Interviewer: How does the starting minibinder sit on its target, a NUDIX domain-containing protein from Massilicoli timonensis?

Target: MILAKLEDTVWKKQAIAEVRHTVRVIAVNDHDEYAFLRIVGEDAFGQRDHLETIGGGIEENESEEAAIHREVMEEIGYTCEIIGAIGEIVDRYYLIKRETHSHFYAVRLGENIGQIKRTPLEQMLIAEVVWLKEGEVLPILENERAKGINRLIQQRDACAFAAYLKQKSK

Starting design: SEEEQIELLVRRLVRVLRKAYGIKLPVKLEFDGDRVRVQVGDEAVDITKEELMDIVAKILRKLYPR

Here is the predicted structure of the unmutated complex.
């Protein structure tokens, strides 16, 4: 189910050269706290200062389930159990001519094994893992002062979390 | 302007390559209408702004697989 279609409004619209599929997680621990990555620093897109869900690209010949377990382990060092699917968000980032389909899942975090494997760029940008209570998430992700890629990522993740909450309350 | 935006983007890309990956890539851009002379070290090519942005976008997609 497509939850939203988003697009960057800073760069001019142009033809999409790549359609990409990722998995992302709303990850909750046994204390009802939600894990997010804090992204900080300056990169190709400018100043970065935002929270981001755990997730990433699905590799060749990799199932979505395998990608979820791999990404959670690589980024924060935890095992996890998949609770269920939330939905899909489609976004377009025209600067790099990319359309991304993000498949969101809810997961329960298990053991912290600590087998983190981050790329050089991730090591530069991931400042910390931030743990938020349910009521703290949307206010932070709906920050109207965010611009560019930061705003696009926050809009994507806020939409997914809102859908998760709606589905959870059923 | 478009030229200023392209210049800034390329400068930032070069900085990321150096800081995160240790890749030293001295790039100079000289704009002439729709064309740009792209000097990389001792070599240079003359391409369109569109061709330059296609190359930059491709590199960025490889650096940001998430």
């Amino acid at each position: 189910m497509i939850l939203a279609k988003l697009e960057d409004t800073v760069w001019k619209k142009q033809a999409i050269a790549e359609v990409r599929h990722t998995v992302r997680v709303i990850a909750v621990n046994d204390h009802d706290e939600y894990a997010f990555l804090r992204i900080v620093g300056e990169d190709a897109f400018g100043q970065r200062d935002h929270l981001e869900t755990i997730g990433g690209g699905i590799e060749e010949n990799e199932s979505e389930e395998a990608a979820i377990h791999r990404e959670v382990m690589e980024e924060i060092g935890y095992t996890c159990e998949i609770i269920g699917a939330i939905g899909e968000i489609v976004d377009r980032y025209y600067l790099i001519k990319r359309e991304t389909h993000s498949h969101f899942y809810a997961v329960r975090l298990g053991e912290n094994i600590g087998q983190i494997k981050r790329t050089p760029l991730e090591q530069m940008l991931i400042a910390e893992v931030v743990w938020l209570k349910e009521g703290e998430v949307l206010p932070i992700l709906e920050n109207e002062r965010a611009k560019g890629i930061n705003r696009l990522i926050q809009q994507r993740d806020a939409c997914a979390f809102a859908a998760y909450l709606k589905q959870k309350s059923k | 302007s478009e030229e200023e935006q392209i210049e800034l983007l390329v400068r930032r890309l070069v900085r990321v390559l150096r800081k995160a990956y240790g890749i030293k890539l001295p790039v100079k851009l000289e704009f002439d209408g729709d064309r740009v002379r792209v000097q990389v070290g001792d070599e240079a090519v003359d391409i369109t702004k569109e061709e330059l942005m296609d190359i930059v976008a491709k590199i960025l997609r490889k650096l940001y697989p998430r």

Designer: The structures and outcomes here are all computed, and none is measured. The binder's first helix runs past the target's L95, A44 and P120, while its second rests on the target's W11, I96 and K97. In the tail, binder Y64 hydrogen-bonds to the target's D43, and binder R66 meets a cluster of glutamates.

Interviewer: What do Q5R and L9A do in the first helix?

Designer: This mutant comes out ahead in the prediction and becomes the running best. Binder Q5 only grazes the target's W11, whereas arginine packs against it. Position 9 trades the target's L95 for W11 too. The indole ring probably welcomes this extra cover, though neither substitution is isolated.

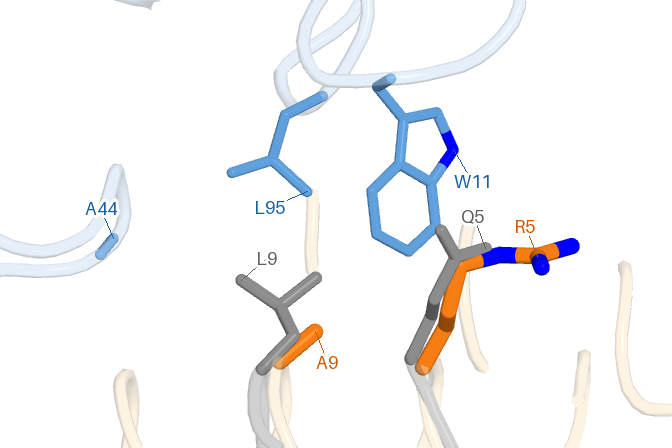
L9A and Q5R near the target's W11, A44 and L95, with old side chains gray, new ones orange and target residues blue. Only one of the repeated predictions is pictured each time, with dashes for its possible hydrogen bonds; only those that persist from model to model count as bonds in the text.

Interviewer: And A20K with L63Y?

Designer: Predicted binding is much weaker, and no reliable pose emerges. Binder A20 had rested on the target's P120, with binder L63 skimming the target's L121. Either larger side chain might crowd this nonpolar patch.

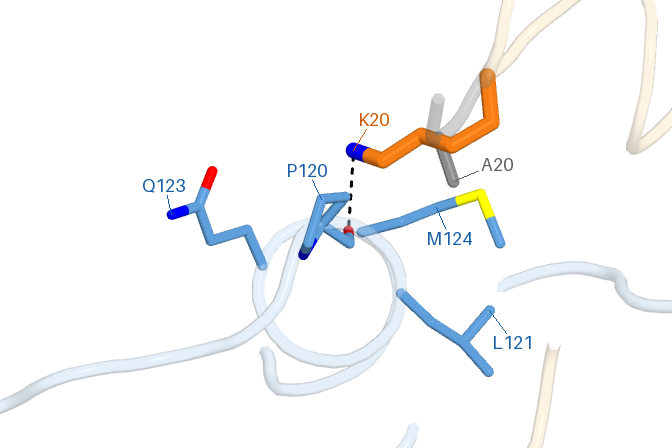
A20K beside the target's P120, L121 and M124.

Interviewer: What about L60E and L63E, in the second helix?

Designer: The mutant falls far behind in the prediction, again without a trustworthy pose. Binder L60 had covered the target's A44, L95 and I96. Burying a carboxylate there is probably costly, and L63E may contribute.

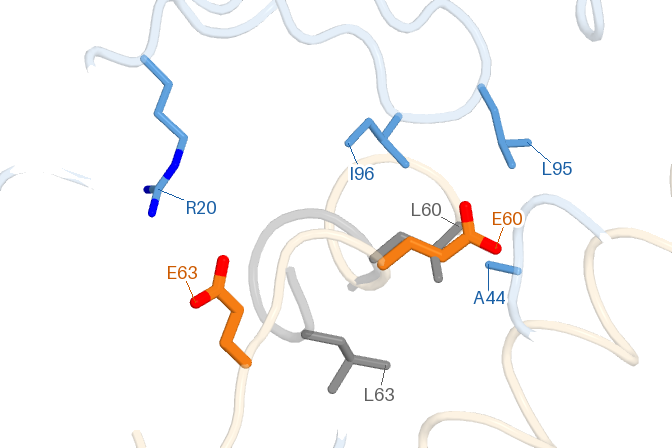
L60E and L63E, laid onto the earlier pose, near the target's A44, L95 and I96.

Interviewer: How do R12G and R15N fare?

Designer: They are predicted to bind better and join the running best. Glycine gives up binder R12's packing on the target's A44 and G46, while asparagine keeps the hydrogen bond to the target's E42 backbone. Binder R11 gains a salt bridge to E42, and binder V16 reaches the target's L121 and M124. Less bulk may let the helix settle, although binder R61 and Y64 lose some contacts.

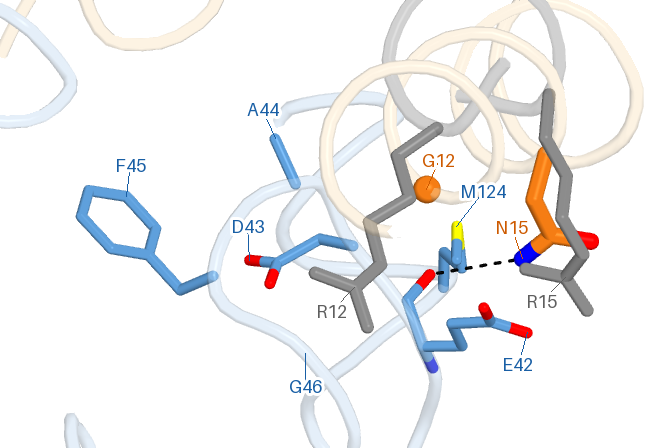
R12G and R15N along the target's E42 to G46.

Interviewer: Next, Y21H and R61L?

Designer: Predicted binding is weaker. Histidine still touches the target's P120. Leucine keeps the target's I96 but loses binder R61's packing on the target's E18 and its hydrogen bonds to I96 and R98, which seems the likelier cost.

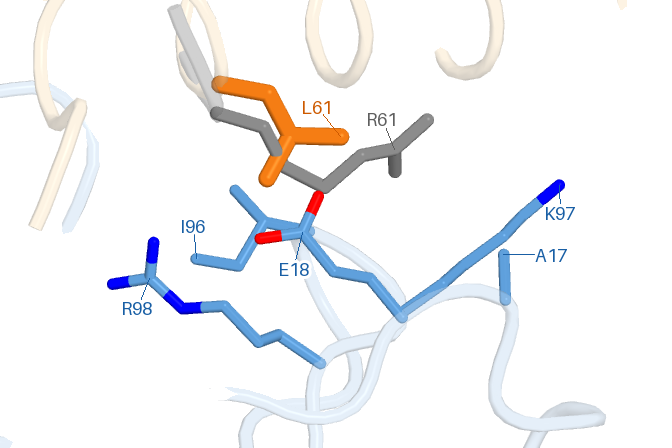
R61L among the target's E18, I96 and R98.

Interviewer: What happens with N15Q and D54N?

Designer: The pair comes out behind in the prediction. The longer glutamine packs on the target's E42 instead of bonding to its backbone. At binder position 54, a salt bridge with the target's K97 becomes a neutral hydrogen bond. Either could matter.

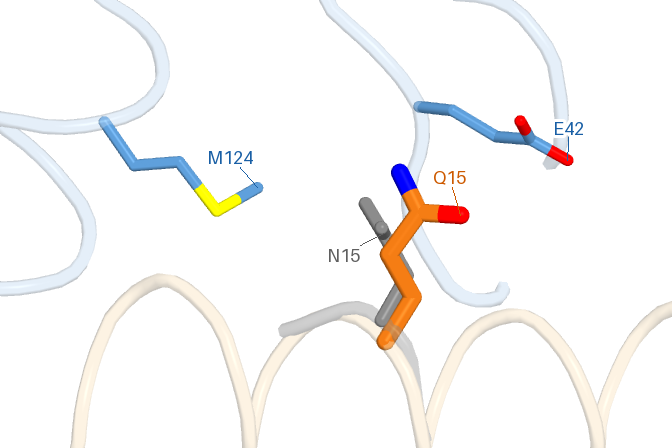
N15Q near the target's E42 and M124.

Interviewer: And R11K with N15H?

Designer: This mutant is predicted to bind worse. Histidine preserves the bond to the target's E42 backbone, but lysine drops the salt bridge, perhaps lacking arginine's reach. Binder V16 also loses the target's M124.

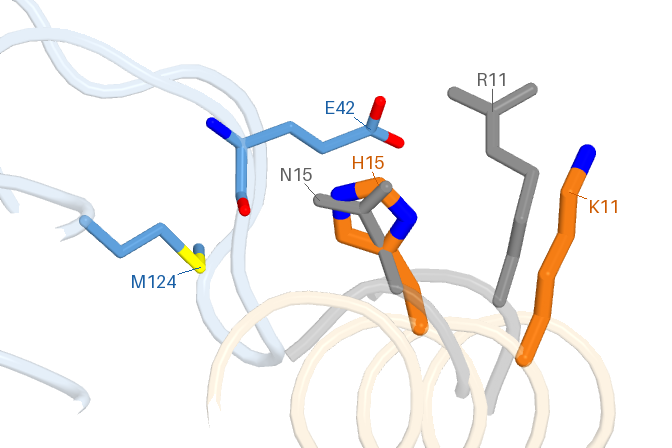
N15H and R11K by the target's E42 and M124.

Interviewer: What about A9L and R66Q?

Designer: Predicted binding is far weaker. Leucine adds packing on the target's A44 and L95. Glutamine surrenders binder R66's salt bridges, here with the target's E59 and E74, and moves to the target's R24 and G56. I suspect the lost charge, but the restored leucine may also hurt.

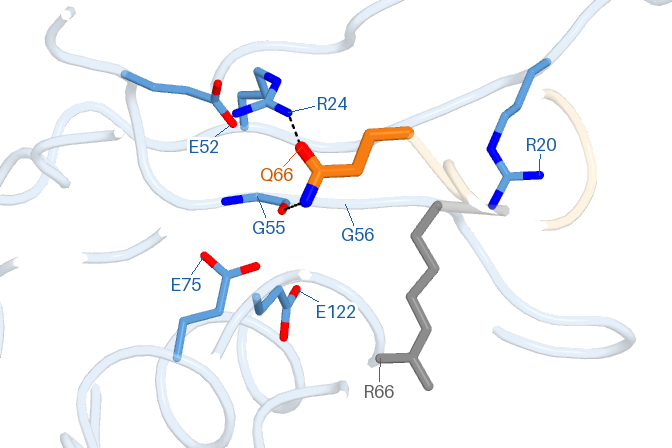
R66Q near the target's R24, G56, E75 and E122, with the old binder laid onto the new pose.

Interviewer: How about V16S and Y64F?

Designer: They land far behind in the prediction. Serine hardly reaches the target's D43, L121 and M124, where valine had packed. Phenylalanine lacks the hydroxyl that bonds to D43 and also slips off the target's F45. Both losses plausibly count.

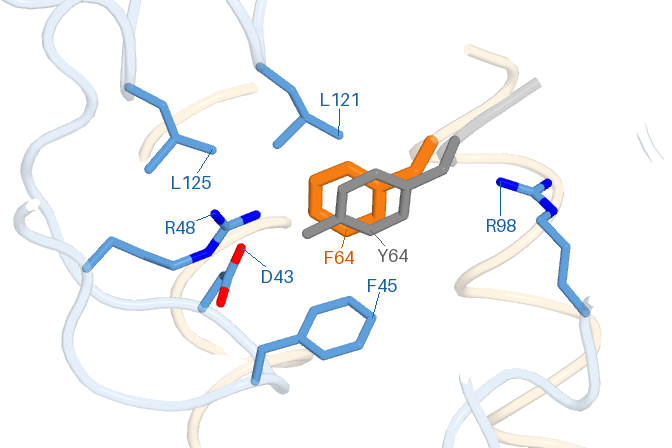
Y64F among the target's D43, F45, R98 and L121.

Interviewer: And D46T with L63I?

Designer: Predicted binding is essentially unchanged, so the running best stays. Binder position 46, in a strand, makes no lasting target contact either way, and isoleucine brushes the target's L121 just as leucine does.

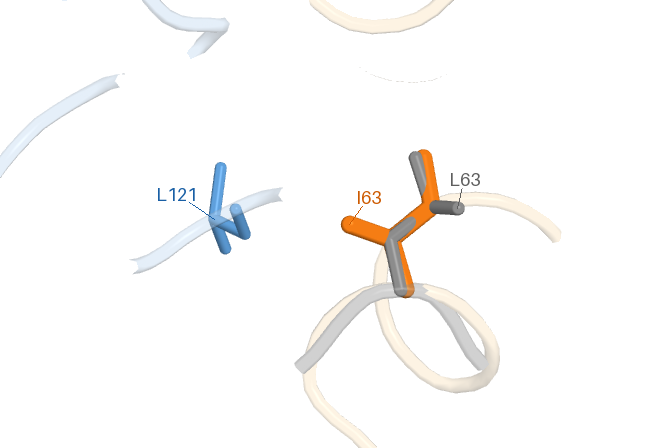
L63I beside the target's L121.

Interviewer: What does A20K do alongside A57S?

Designer: The mutant is predicted to bind much worse. Lysine keeps the target's P120 but loses M124, and binder N15 and V16 shed contacts nearby. Serine exchanges packing on the target's I96 for a bond to the L95 backbone. Both sites may prefer something nonpolar.

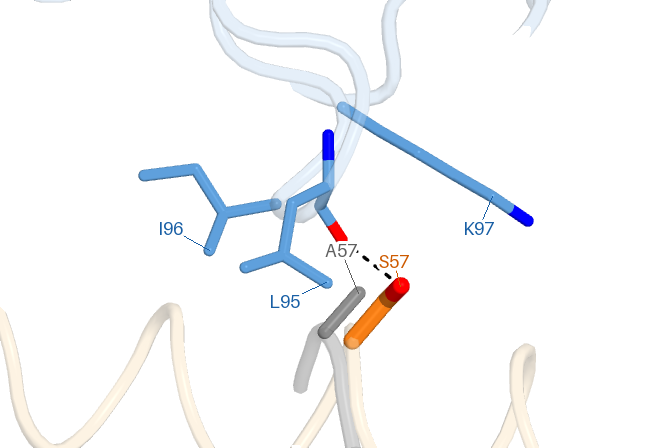
A57S against the target's L95, I96 and K97.

Interviewer: And A20K with A57N?

Designer: Predicted binding is again much weaker, with no dependable pose to replace the alanines' packing on the target's P120, M124, I96 and K97. Lysine at binder position 20 recurs in large setbacks, which implicates it, though it never appears alone.

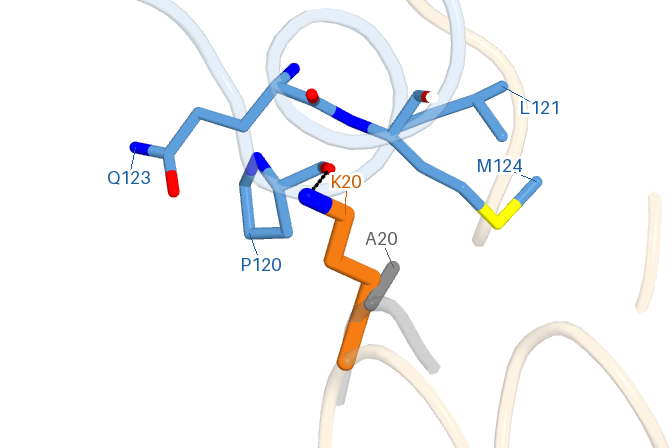
A20K next to the target's P120, L121 and M124.

Interviewer: What about A20V with Y64F?

Designer: This comes out far behind in the prediction. Valine adds the target's L121, but binder V16 and Y21 lose contacts. Phenylalanine retains tyrosine's packing without the hydrogen bond to the target's D43, suggesting that the hydroxyl matters.

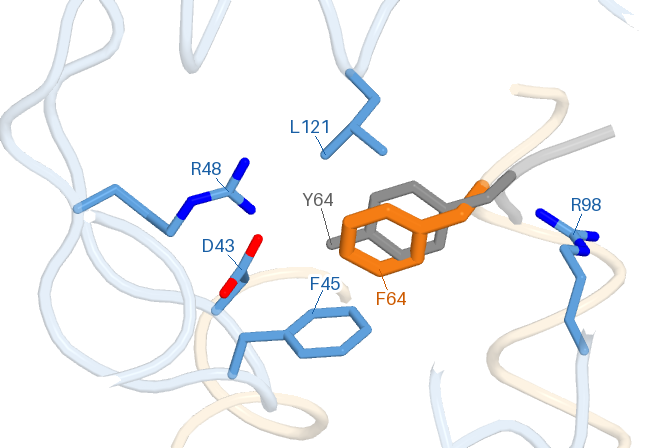
Y64F facing the target's D43, F45 and L121.

Interviewer: And A20V with Y21R?

Designer: Predicted binding is weaker. Valine swaps the target's M124 for L121, and arginine abandons tyrosine's contact with the target's P120. The milder drop hints that Y64F drives much of the previous one.

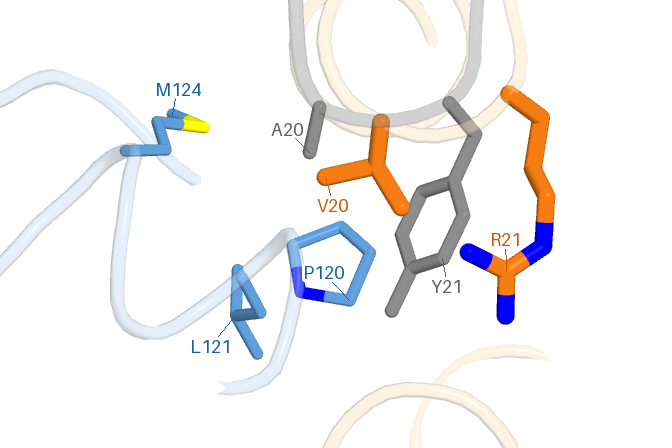
A20V and Y21R near the target's P120, L121 and M124.

Interviewer: How do A57N and R61A compare?

Designer: They are predicted to bind worse. Asparagine loses alanine's close fit on the target's I96 and K97. Alanine at binder position 61 gives up the target's E18 and I96 and only skims R98. The second helix seems to loosen at both points.

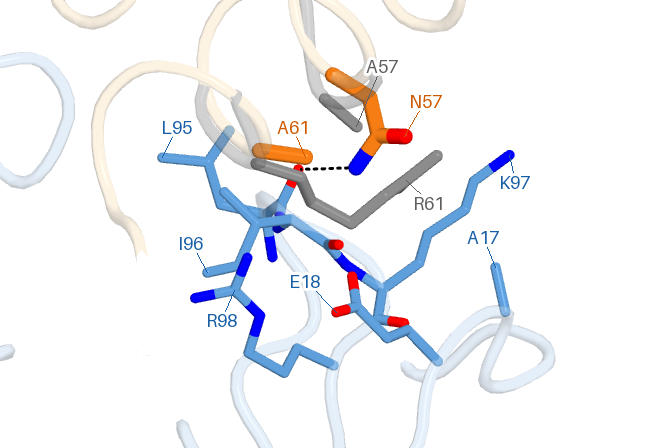
R61A and A57N near the target's E18, I96, K97 and R98.

Interviewer: What do L52F and P65R do?

Designer: The mutant comes out ahead in the prediction and is the new running best. Binder position 52 stays off the interface. Proline only brushes the target's R20, whereas arginine bonds to it through its own backbone and forms a salt bridge with the target's E18. That probably outweighs repulsion from the target's R98, though phenylalanine could help internally.

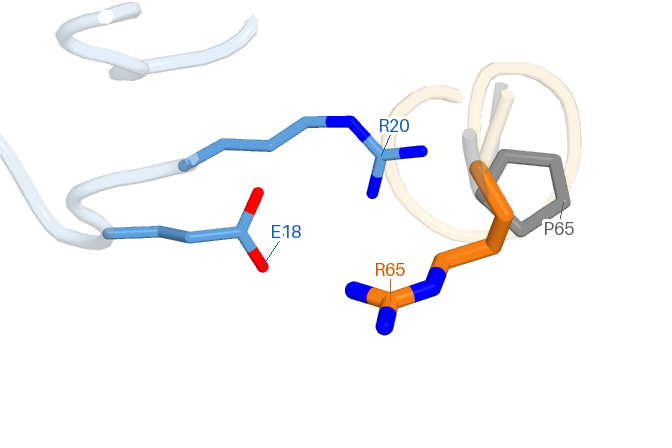
P65R beside the target's E18 and R20.

Interviewer: And G12Y with R61M?

Designer: Predicted binding is much weaker. Tyrosine packs on the target's D43, A44 and L121, but binder I6 and A9 leave the target's W11 and binder N15 loses its hydrogen bond, as though the ring displaces the helix. Methionine keeps the target's E18 and R98 contacts but loses I96.

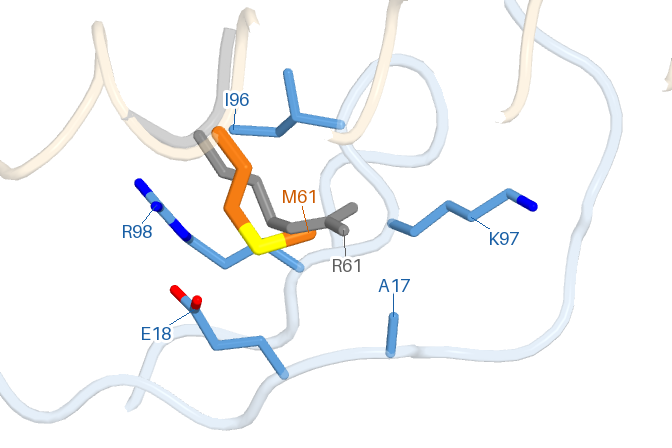
R61M among the target's E18, I96 and R98.

Interviewer: Which design is best overall?

Designer: The one carrying Q5R, L9A, R12G, R15N, L52F and P65R. It is predicted to bind far better than the start, with a confidently modelled interface.

Its sequence: SEEERIELAVRGLVNVLRKAYGIKLPVKLEFDGDRVRVQVGDEAVDITKEEFMDIVAKILRKLYRR

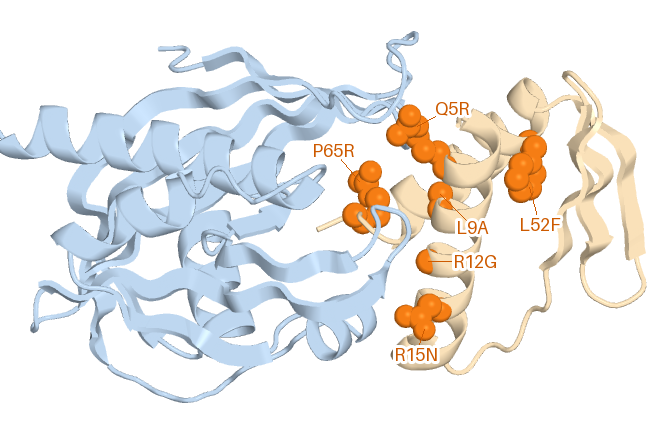
The final complex, with the target pale blue, the binder pale orange and the substituted side chains as orange spheres.

Interviewer: So what does this target want from a binder?

Designer: Since the substitutions come in pairs, single-position preferences are inferences. The predictions favor a first helix that lies close, with binder R5, I6 and A9 around the target's W11, little bulk at position 12, and binder R11 and N15 holding the target's E42. They favor compact nonpolar residues at binder positions 16 and 20, plus Y21, over the target's P120 to M124 patch, and binder A57 and L60 against the target's I96.

Polar partners complete the interface: binder D54 for the target's K97, R61 for its I96 backbone, Y64 for its D43, and R65 and R66 for its glutamates. The predictions disfavor charge at binder positions 20 and 60, polar residues at 16 and 57, and losing the Y64 hydroxyl or the arginines at 61 and 66.